Researcher: The target is a PilZ domain-containing protein from Thiocystis, possibly just one domain of it, and the binder is a nanobody.

Target sequence: MDHRLGQRVDITLPVRLRFQDQTNHSGFTVNVGRGGMFVETRAPVPAHGCVEVQIALDLSAGGQDILLSAFVVHRFGSGLGLMFRDLDASNGQMIENLLIQFG

Starting nanobody: QVQLQESGGGLVQAGGSLRLSCVASGRHFSERIIVWFRQAPGKERKFVAAILEDLKRYAESVKGRFTISRDNAKNTVHLQMNSLKPEDTAVYYCHSRKLFGLGNYWGKGTQVTVSS

A model of the two together, with the target as the first chain:
Amino acid sequence: MDHRLGQRVDITLPVRLRFQDQTNHSGFTVNVGRGGMFVETRAPVPAHGCVEVQIALDLSAGGQDILLSAFVVHRFGSGLGLMFRDLDASNGQMIENLLIQFG
Amino acid sequence: QVQLQESGGGLVQAGGSLRLSCVASGRHFSERIIVWFRQAPGKERKFVAAILEDLKRYAESVKGRFTISRDNAKNTVHLQMNSLKPEDTAVYYCHSRKLFGLGNYWGKGTQVTVSS
């Protein structure tokens, strides 16, 4: 894994990837960091490398998912390495809270 | 539109085994991510195991002891729990993950109590 953007935690959370062709794909995180994540999925490598990602961070009733954009930066086995495209302050704080909770 | 019902919990001595089941109503069961969580009294829900098609993931604390499996013909996911420890005591929840219009669904939970 590329950890150049800081700490990563080994955590399994449900994710959904939306490719530019509007197809949706389910998967699990393998690890998450401030700048990206590694996701295990049956999805193919997308033709266009920018994908939308939905991460289920709070699993209680009424919890909130993170919705963000990422680039697919590599494929390894059944996994995709993702680099977050942009994190606004709200999404960045949610990722940080995740790292604190599971780090 | 999806209802989940857990079963198979109970009281068991340490070292024993239990098999939990999660039966789902609704369509497209085979395409959903199914996740088991557990919650001990006064604690947050913690991930236990997940299954997506043939992909399986386990929490480190249960790896090698628990096995998740799926029976699509019966819309059922099983959690076989072996070598149970008192720290496995919790309410176990089945969860079907909705992303992009599919919704989040939780069962009511099933109690597992492991006595020393």

Where is the site?

Modeller: It spans strands bearing the target's Pro14, Phe28, Glu40, Gln54 and Asp65, plus loops around Arg42 and Leu59. Nanobody numbering is sequential, without an antibody scheme. All structures and outcomes here are computed, and none is measured. The starting nanobody, our initial baseline, has no reliably predicted placement on the target.

Researcher: What happens with Leu52Val and Arg57Gly in the nanobody's CDR2?

Modeller: That design scores below the baseline. It shortens a hydrophobic side chain and removes a positive one, but neither version docks convincingly, so contacts cannot explain the drop.

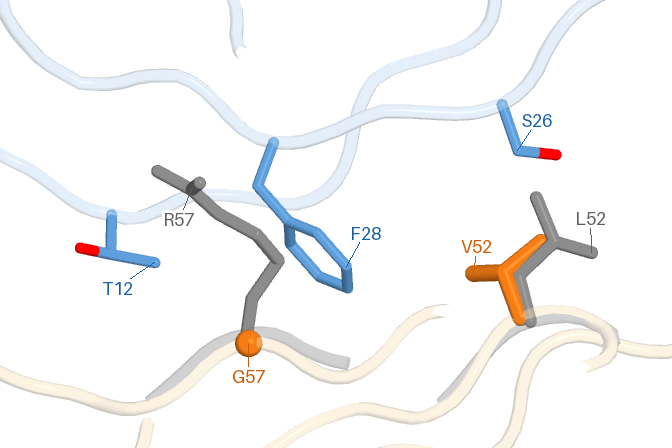
Arg57Gly and Leu52Val near target Thr12, Ser26 and Phe28, with the old binder laid onto the new pose, old side chains gray, new ones orange and target residues blue. In every panel, a dashed line is a polar contact in that particular model; the discussion ignores those that don't recur across predictions.

Researcher: How about Leu55Tyr in CDR2, with Leu99Phe and Phe100Gly in CDR3?

Modeller: The set is predicted to be tolerated, scoring about level. A binding position does emerge: Tyr55 lies against target Phe28 and hydrogen-bonds to the backbone of Ser26 and Arg42, Phe99 covers the patch around Pro14 and Ala56, and Gly100's backbone bonds to Asp65. These bring no clear gain, so the baseline stays.

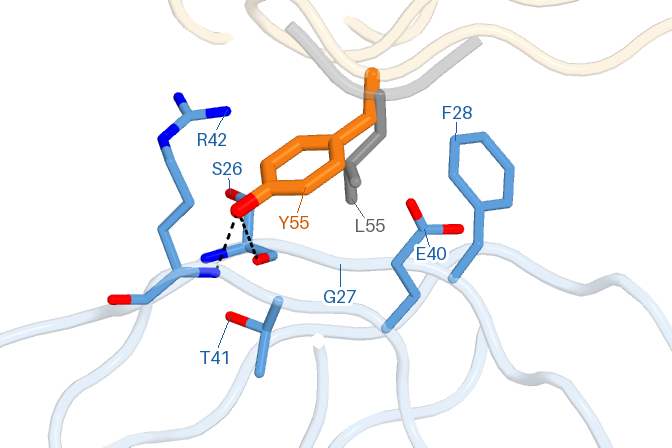
Leu55Tyr near target Ser26, Phe28 and Arg42, with the old binder laid onto the new pose.

Researcher: And Leu55Phe alone?

Modeller: It is less likely to bind, by the model. The aromatic ring leaves the placement as uncertain as it is with leucine, so no contact accounts for the result.

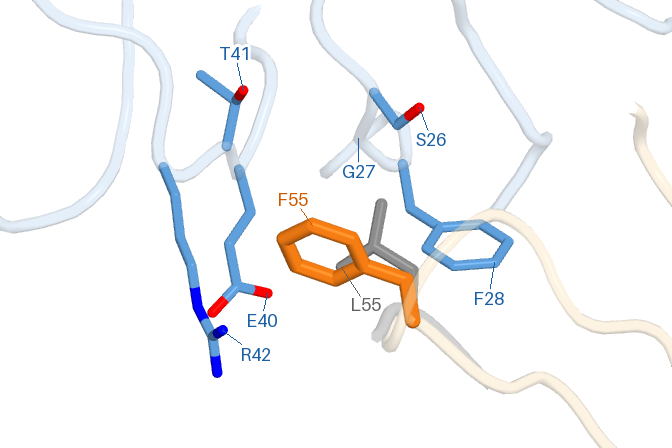
Leu55Phe near target Phe28, Glu40 and Arg42, with the old binder laid onto the new pose.

Researcher: What about Ile51Ser and Leu55Thr in CDR2, plus His95Tyr in CDR3?

Modeller: This design comes out behind in the prediction. Two hydrophobic side chains become small and polar, and a ring grows. With the docking still unresolved, the cause is unclear.

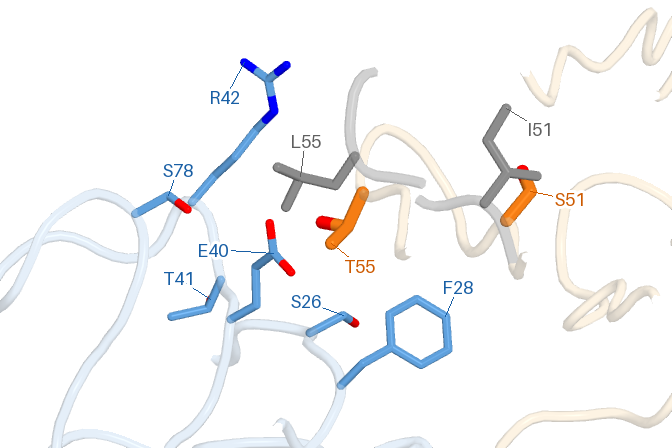
Leu55Thr and Ile51Ser, with target Ser26, Phe28, Glu40 and Arg42.

Researcher: Suppose we combine Leu52Ala and Phe100Leu.

Modeller: The pair is predicted to boost binding and becomes the baseline. The previously unplaced nanobody now settles with Ala52 against target Ser26, Gly27 and Phe28, while Leu100 just grazes Arg16, Arg18 and Gln54. Less bulk may let the loops approach the strands, though either edit could be responsible.

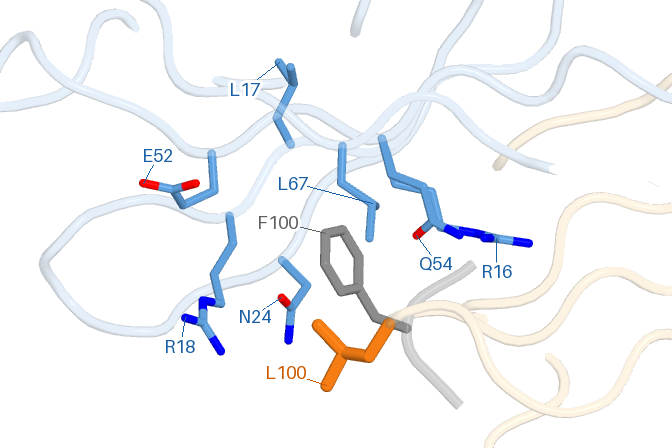
Phe100Leu, with target Arg16, Arg18, Gln54 and Leu67.

Researcher: What do Asp54Glu and Arg57Lys in CDR2 do?

Modeller: They are predicted to be very damaging. In the baseline, Asp54 forms a salt bridge with target Arg42, while Arg57 forms one with Glu40 and rests against Thr12 and Phe28. The edited design has no dependable placement. Both charges are preserved, which suggests that reach and shape matter for at least one of these pairings.

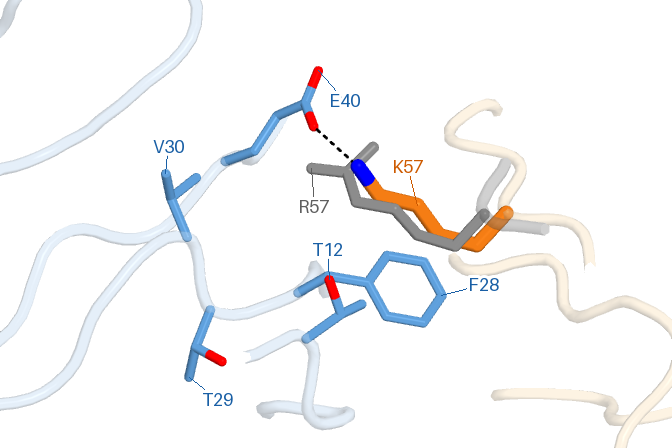
Arg57Lys, with target Thr12, Phe28 and Glu40.

Researcher: How does Ile33Gly in CDR1 fare with Leu55Val and Lys56Ile?

Modeller: That design scores far below the baseline, and its docking becomes uncertain. Before the edits, Ile33 touches target Pro14 and Ser26, Leu55 sits against Phe28 and Glu40 through Arg42, and Lys56 only skims Phe28. Glycine removes a hydrophobic contact and may loosen CDR1, but three simultaneous edits leave that an inference.

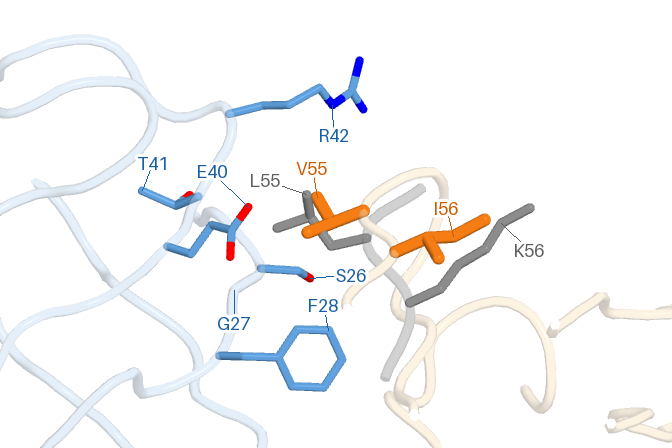
Leu55Val and Lys56Ile, with target Phe28, Glu40 and Arg42.

Researcher: And Glu53Asp in CDR2, with Leu55Tyr and Leu99Phe?

Modeller: Together they are predicted to diminish binding sharply. The baseline's Glu53 hydrogen-bonds to the backbone of target Ser26, Leu55 lies by Phe28, and Leu99 meets Arg16. Afterwards the model cannot place the nanobody with any certainty. The larger rings might crowd this arrangement, although both appear in the earlier design that scores level.

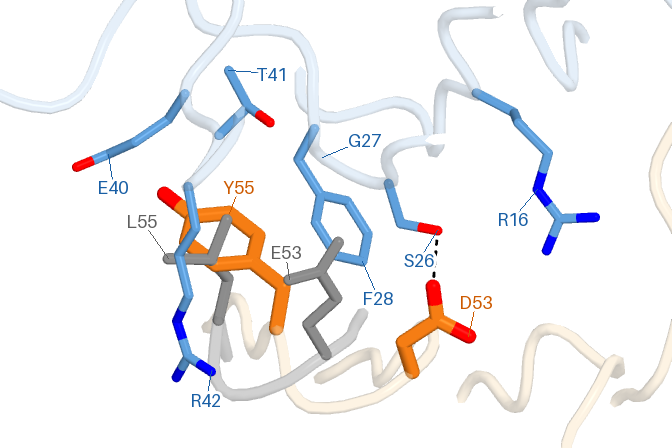
Leu55Tyr and Glu53Asp, with target Ser26, Phe28 and Arg42.

Researcher: What does Ala52Asn do by itself?

Modeller: It is predicted to be advantageous and is carried forward. Alanine simply rests on the target strand. Asparagine keeps the Phe28 contact and adds hydrogen bonds to Ser26 and to the backbone of Val15 and Gly27. A short amide can both donate and accept such bonds, which plausibly suits exposed backbone. Its neighbours adjust: the nanobody's Glu53 sits against Ser26, Ile33 leaves it, and Leu55 trades Thr41 and Arg42 for Gly27.

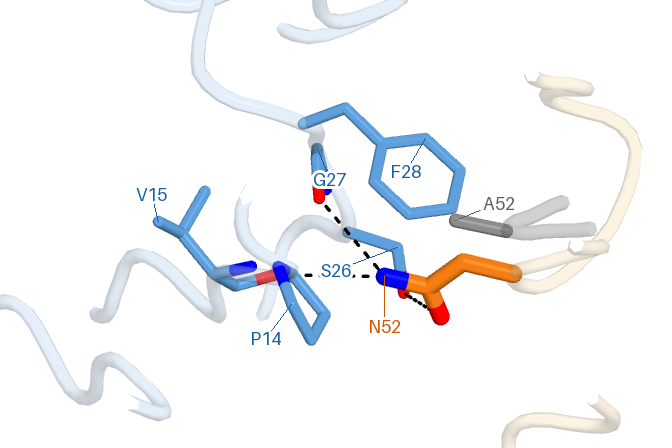
Ala52Asn, with target Val15, Ser26, Gly27 and Phe28.

Researcher: From there, what about Lys56Thr, with Arg97Lys and Leu99Phe in CDR3?

Modeller: The design comes out far behind in the prediction. Arg97 hydrogen-bonds to the backbone of target Asp58 and Ser60 and forms a salt bridge with Asp65. Lysine keeps the bridge and touches Ala56 but loses the backbone bonds, a plausible cause. Phe99 also drops leucine's contact with Ile55, while position 56 stays marginal. Elsewhere, Asn52 loses its bond to Ser26, and Leu100 parts from Asp65 and Ile66.

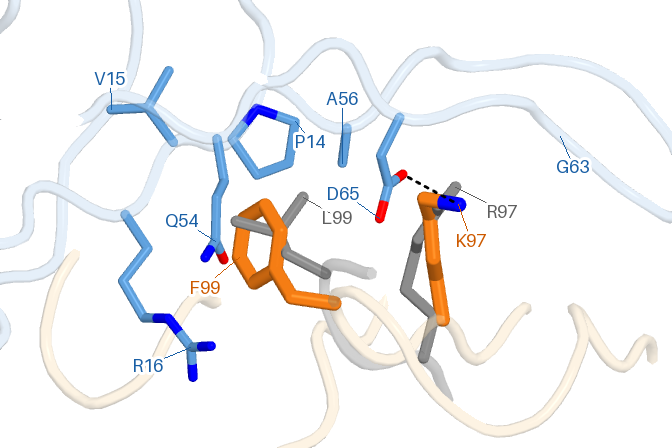
Leu99Phe and Arg97Lys, with target Pro14, Arg16, Ala56 and Asp65.

Researcher: And Arg57Ser paired with Arg97Lys?

Modeller: That is much less likely to bind, by the model. Ser57 still touches target Phe28 but gives up Thr12 and the Glu40 salt bridge, probably being too short as well as uncharged. Lys97 again lacks the backbone bonds. Both CDR2 and CDR3 lose polar contacts, so the cost cannot be assigned to one edit.

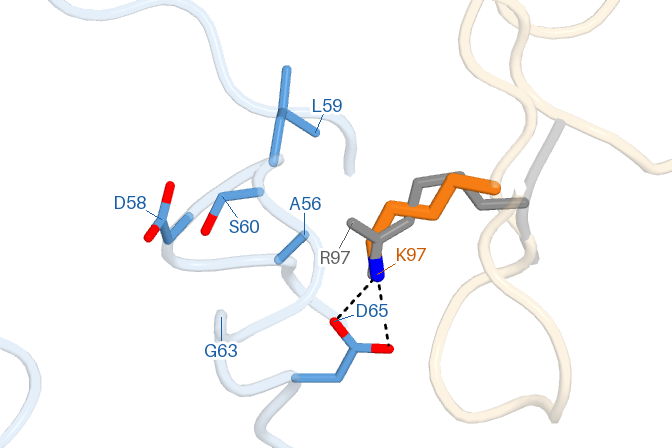
Arg97Lys, with target Asp58, Ser60 and Asp65.

Researcher: How about Glu53Asp, Leu99Phe and, in CDR3, Gly103Gln?

Modeller: The combination scores below the baseline. Asp53 stays against target Ser26 without glutamate's hydrogen bond, and Asn52 loses its bond there too. Phe99 again misses Ile55, perhaps because a flat ring fits less closely than branched leucine. Position 103 makes no lasting target contact with either residue.

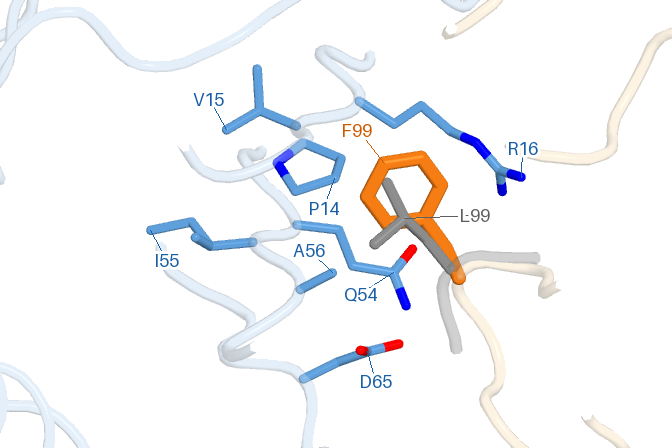
Leu99Phe, with target Pro14, Arg16, Ile55 and Ala56.

Researcher: What does Arg97Lys do alone?

Modeller: It is predicted to be severely damaging, and this time the placement itself becomes unreliable. Arginine's broad guanidinium group can engage target Asp65 and the loop backbone at once, which lysine's single amine apparently cannot. This edit could therefore explain much of the loss in both earlier designs containing it.

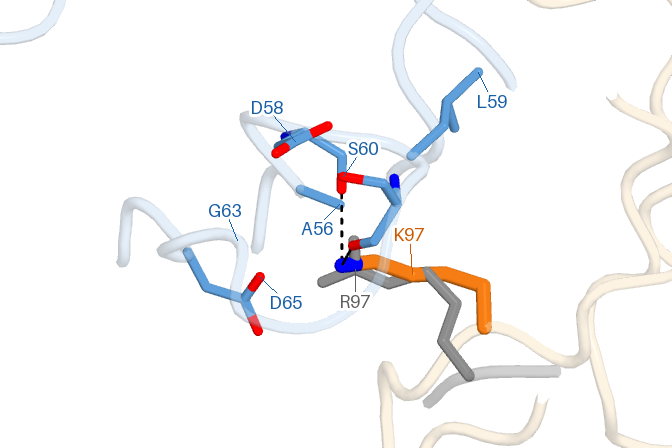
Arg97Lys, with target Ala56, Asp58, Ser60 and Asp65.

Researcher: What about Leu55Val and Lys56Thr, with Gly101Ser in CDR3?

Modeller: This design comes out ahead in the prediction and becomes the baseline. Val55 keeps leucine's contacts with target Gly27, Phe28 and Glu40. Thr56 brushes Glu40 instead of Phe28, and Ser101 lightly meets Asp65, where glycine has no steady contact. Elsewhere, Ile33 reaches Phe28, Val35 reaches Leu59, and Arg57 hydrogen-bonds to Thr12, though Leu100 leaves Ile66. The gain may reflect a better overall seating, with no single edit isolated. Val55 and Thr56 each appear in an earlier losing design, so a combination's result need not apply to its parts.

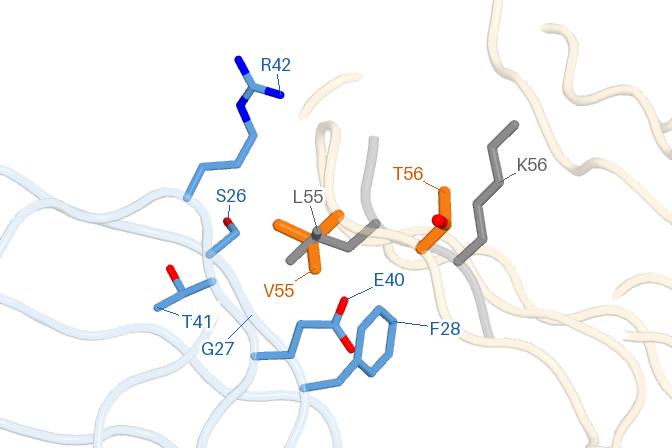
Leu55Val and Lys56Thr, with target Gly27, Phe28 and Glu40.

Researcher: And Glu53Asp alone on this baseline?

Modeller: It is more likely to bind, by the model, and is kept. The shorter aspartate still lies against target Ser26 but lacks glutamate's hydrogen bond, so the contacts do not explain the gain. Its earlier losses come with other edits, both times including Leu99Phe, and on different baselines.

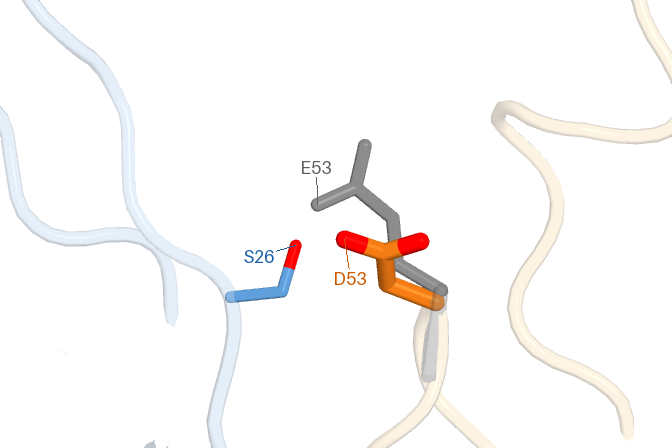
Glu53Asp, with target Ser26.

Researcher: What happens with Asp54Asn, Arg57Leu and, in CDR3, Asn104Lys?

Modeller: They are predicted to diminish binding greatly, leaving no trustworthy placement. Asp54 and Arg57 lose the charges that pair with target Arg42 and Glu40, and leucine cannot reproduce the hydrogen bond to Thr12. Lysine also replaces an asparagine that touches Ala61. The two lost salt bridges are the likeliest explanation, though their effects are not separated.

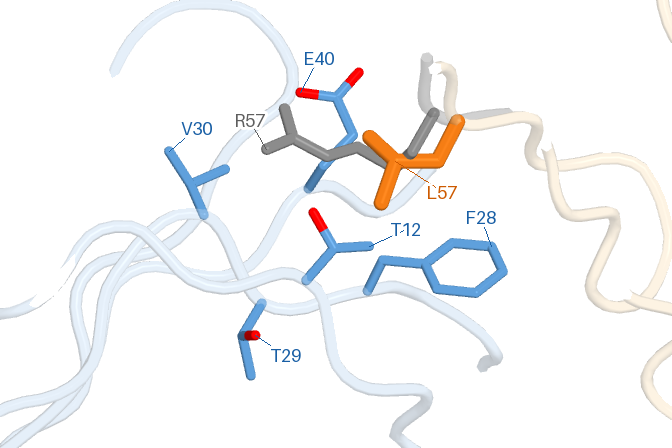
Arg57Leu, with target Thr12, Phe28, Val30 and Glu40.

Researcher: Which design is best overall?

Modeller: The one carrying Leu52Asn, Glu53Asp, Leu55Val, Lys56Thr, Phe100Leu and Gly101Ser. It scores far above the start, and its interface is predicted with confidence.

Final nanobody: QVQLQESGGGLVQAGGSLRLSCVASGRHFSERIIVWFRQAPGKERKFVAAINDDVTRYAESVKGRFTISRDNAKNTVHLQMNSLKPEDTAVYYCHSRKLLSLGNYWGKGTQVTVSS

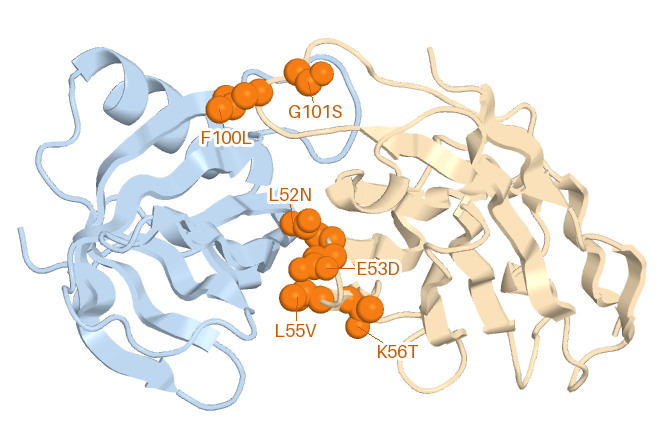
The whole final complex, with the target pale blue, the binder pale orange and side chains that differ from the start as orange spheres.

Researcher: So what does this target want from a binder?

Modeller: The predictions favor compact side chains against the strands, flanked by well-placed charges. Single edits give the clearest evidence: asparagine at nanobody position 52, bonding to the backbone of target Val15 and Gly27; arginine at 97, engaging Asp65 and the Asp58 backbone; and aspartate at 53, for reasons unclear. Combined edits support keeping Asp54 opposite target Arg42 and Arg57 opposite Glu40.

Aliphatic residues supply much of the modelled packing. The nanobody's Ile33 and Val55 meet target Phe28, Leu99 covers the patch around Pro14 and Ala56, and Leu100 reaches Leu67. Its Val35 and framework Phe37 and Phe47 gather around target Leu59.

The predictions argue against lysine at 97 and, less directly, against altering Asp54 or Arg57 or stripping Ile33 to glycine. No design with an aromatic ring at 55 or 99 improves on its baseline. Whether any of these nanobodies really binds remains unknown.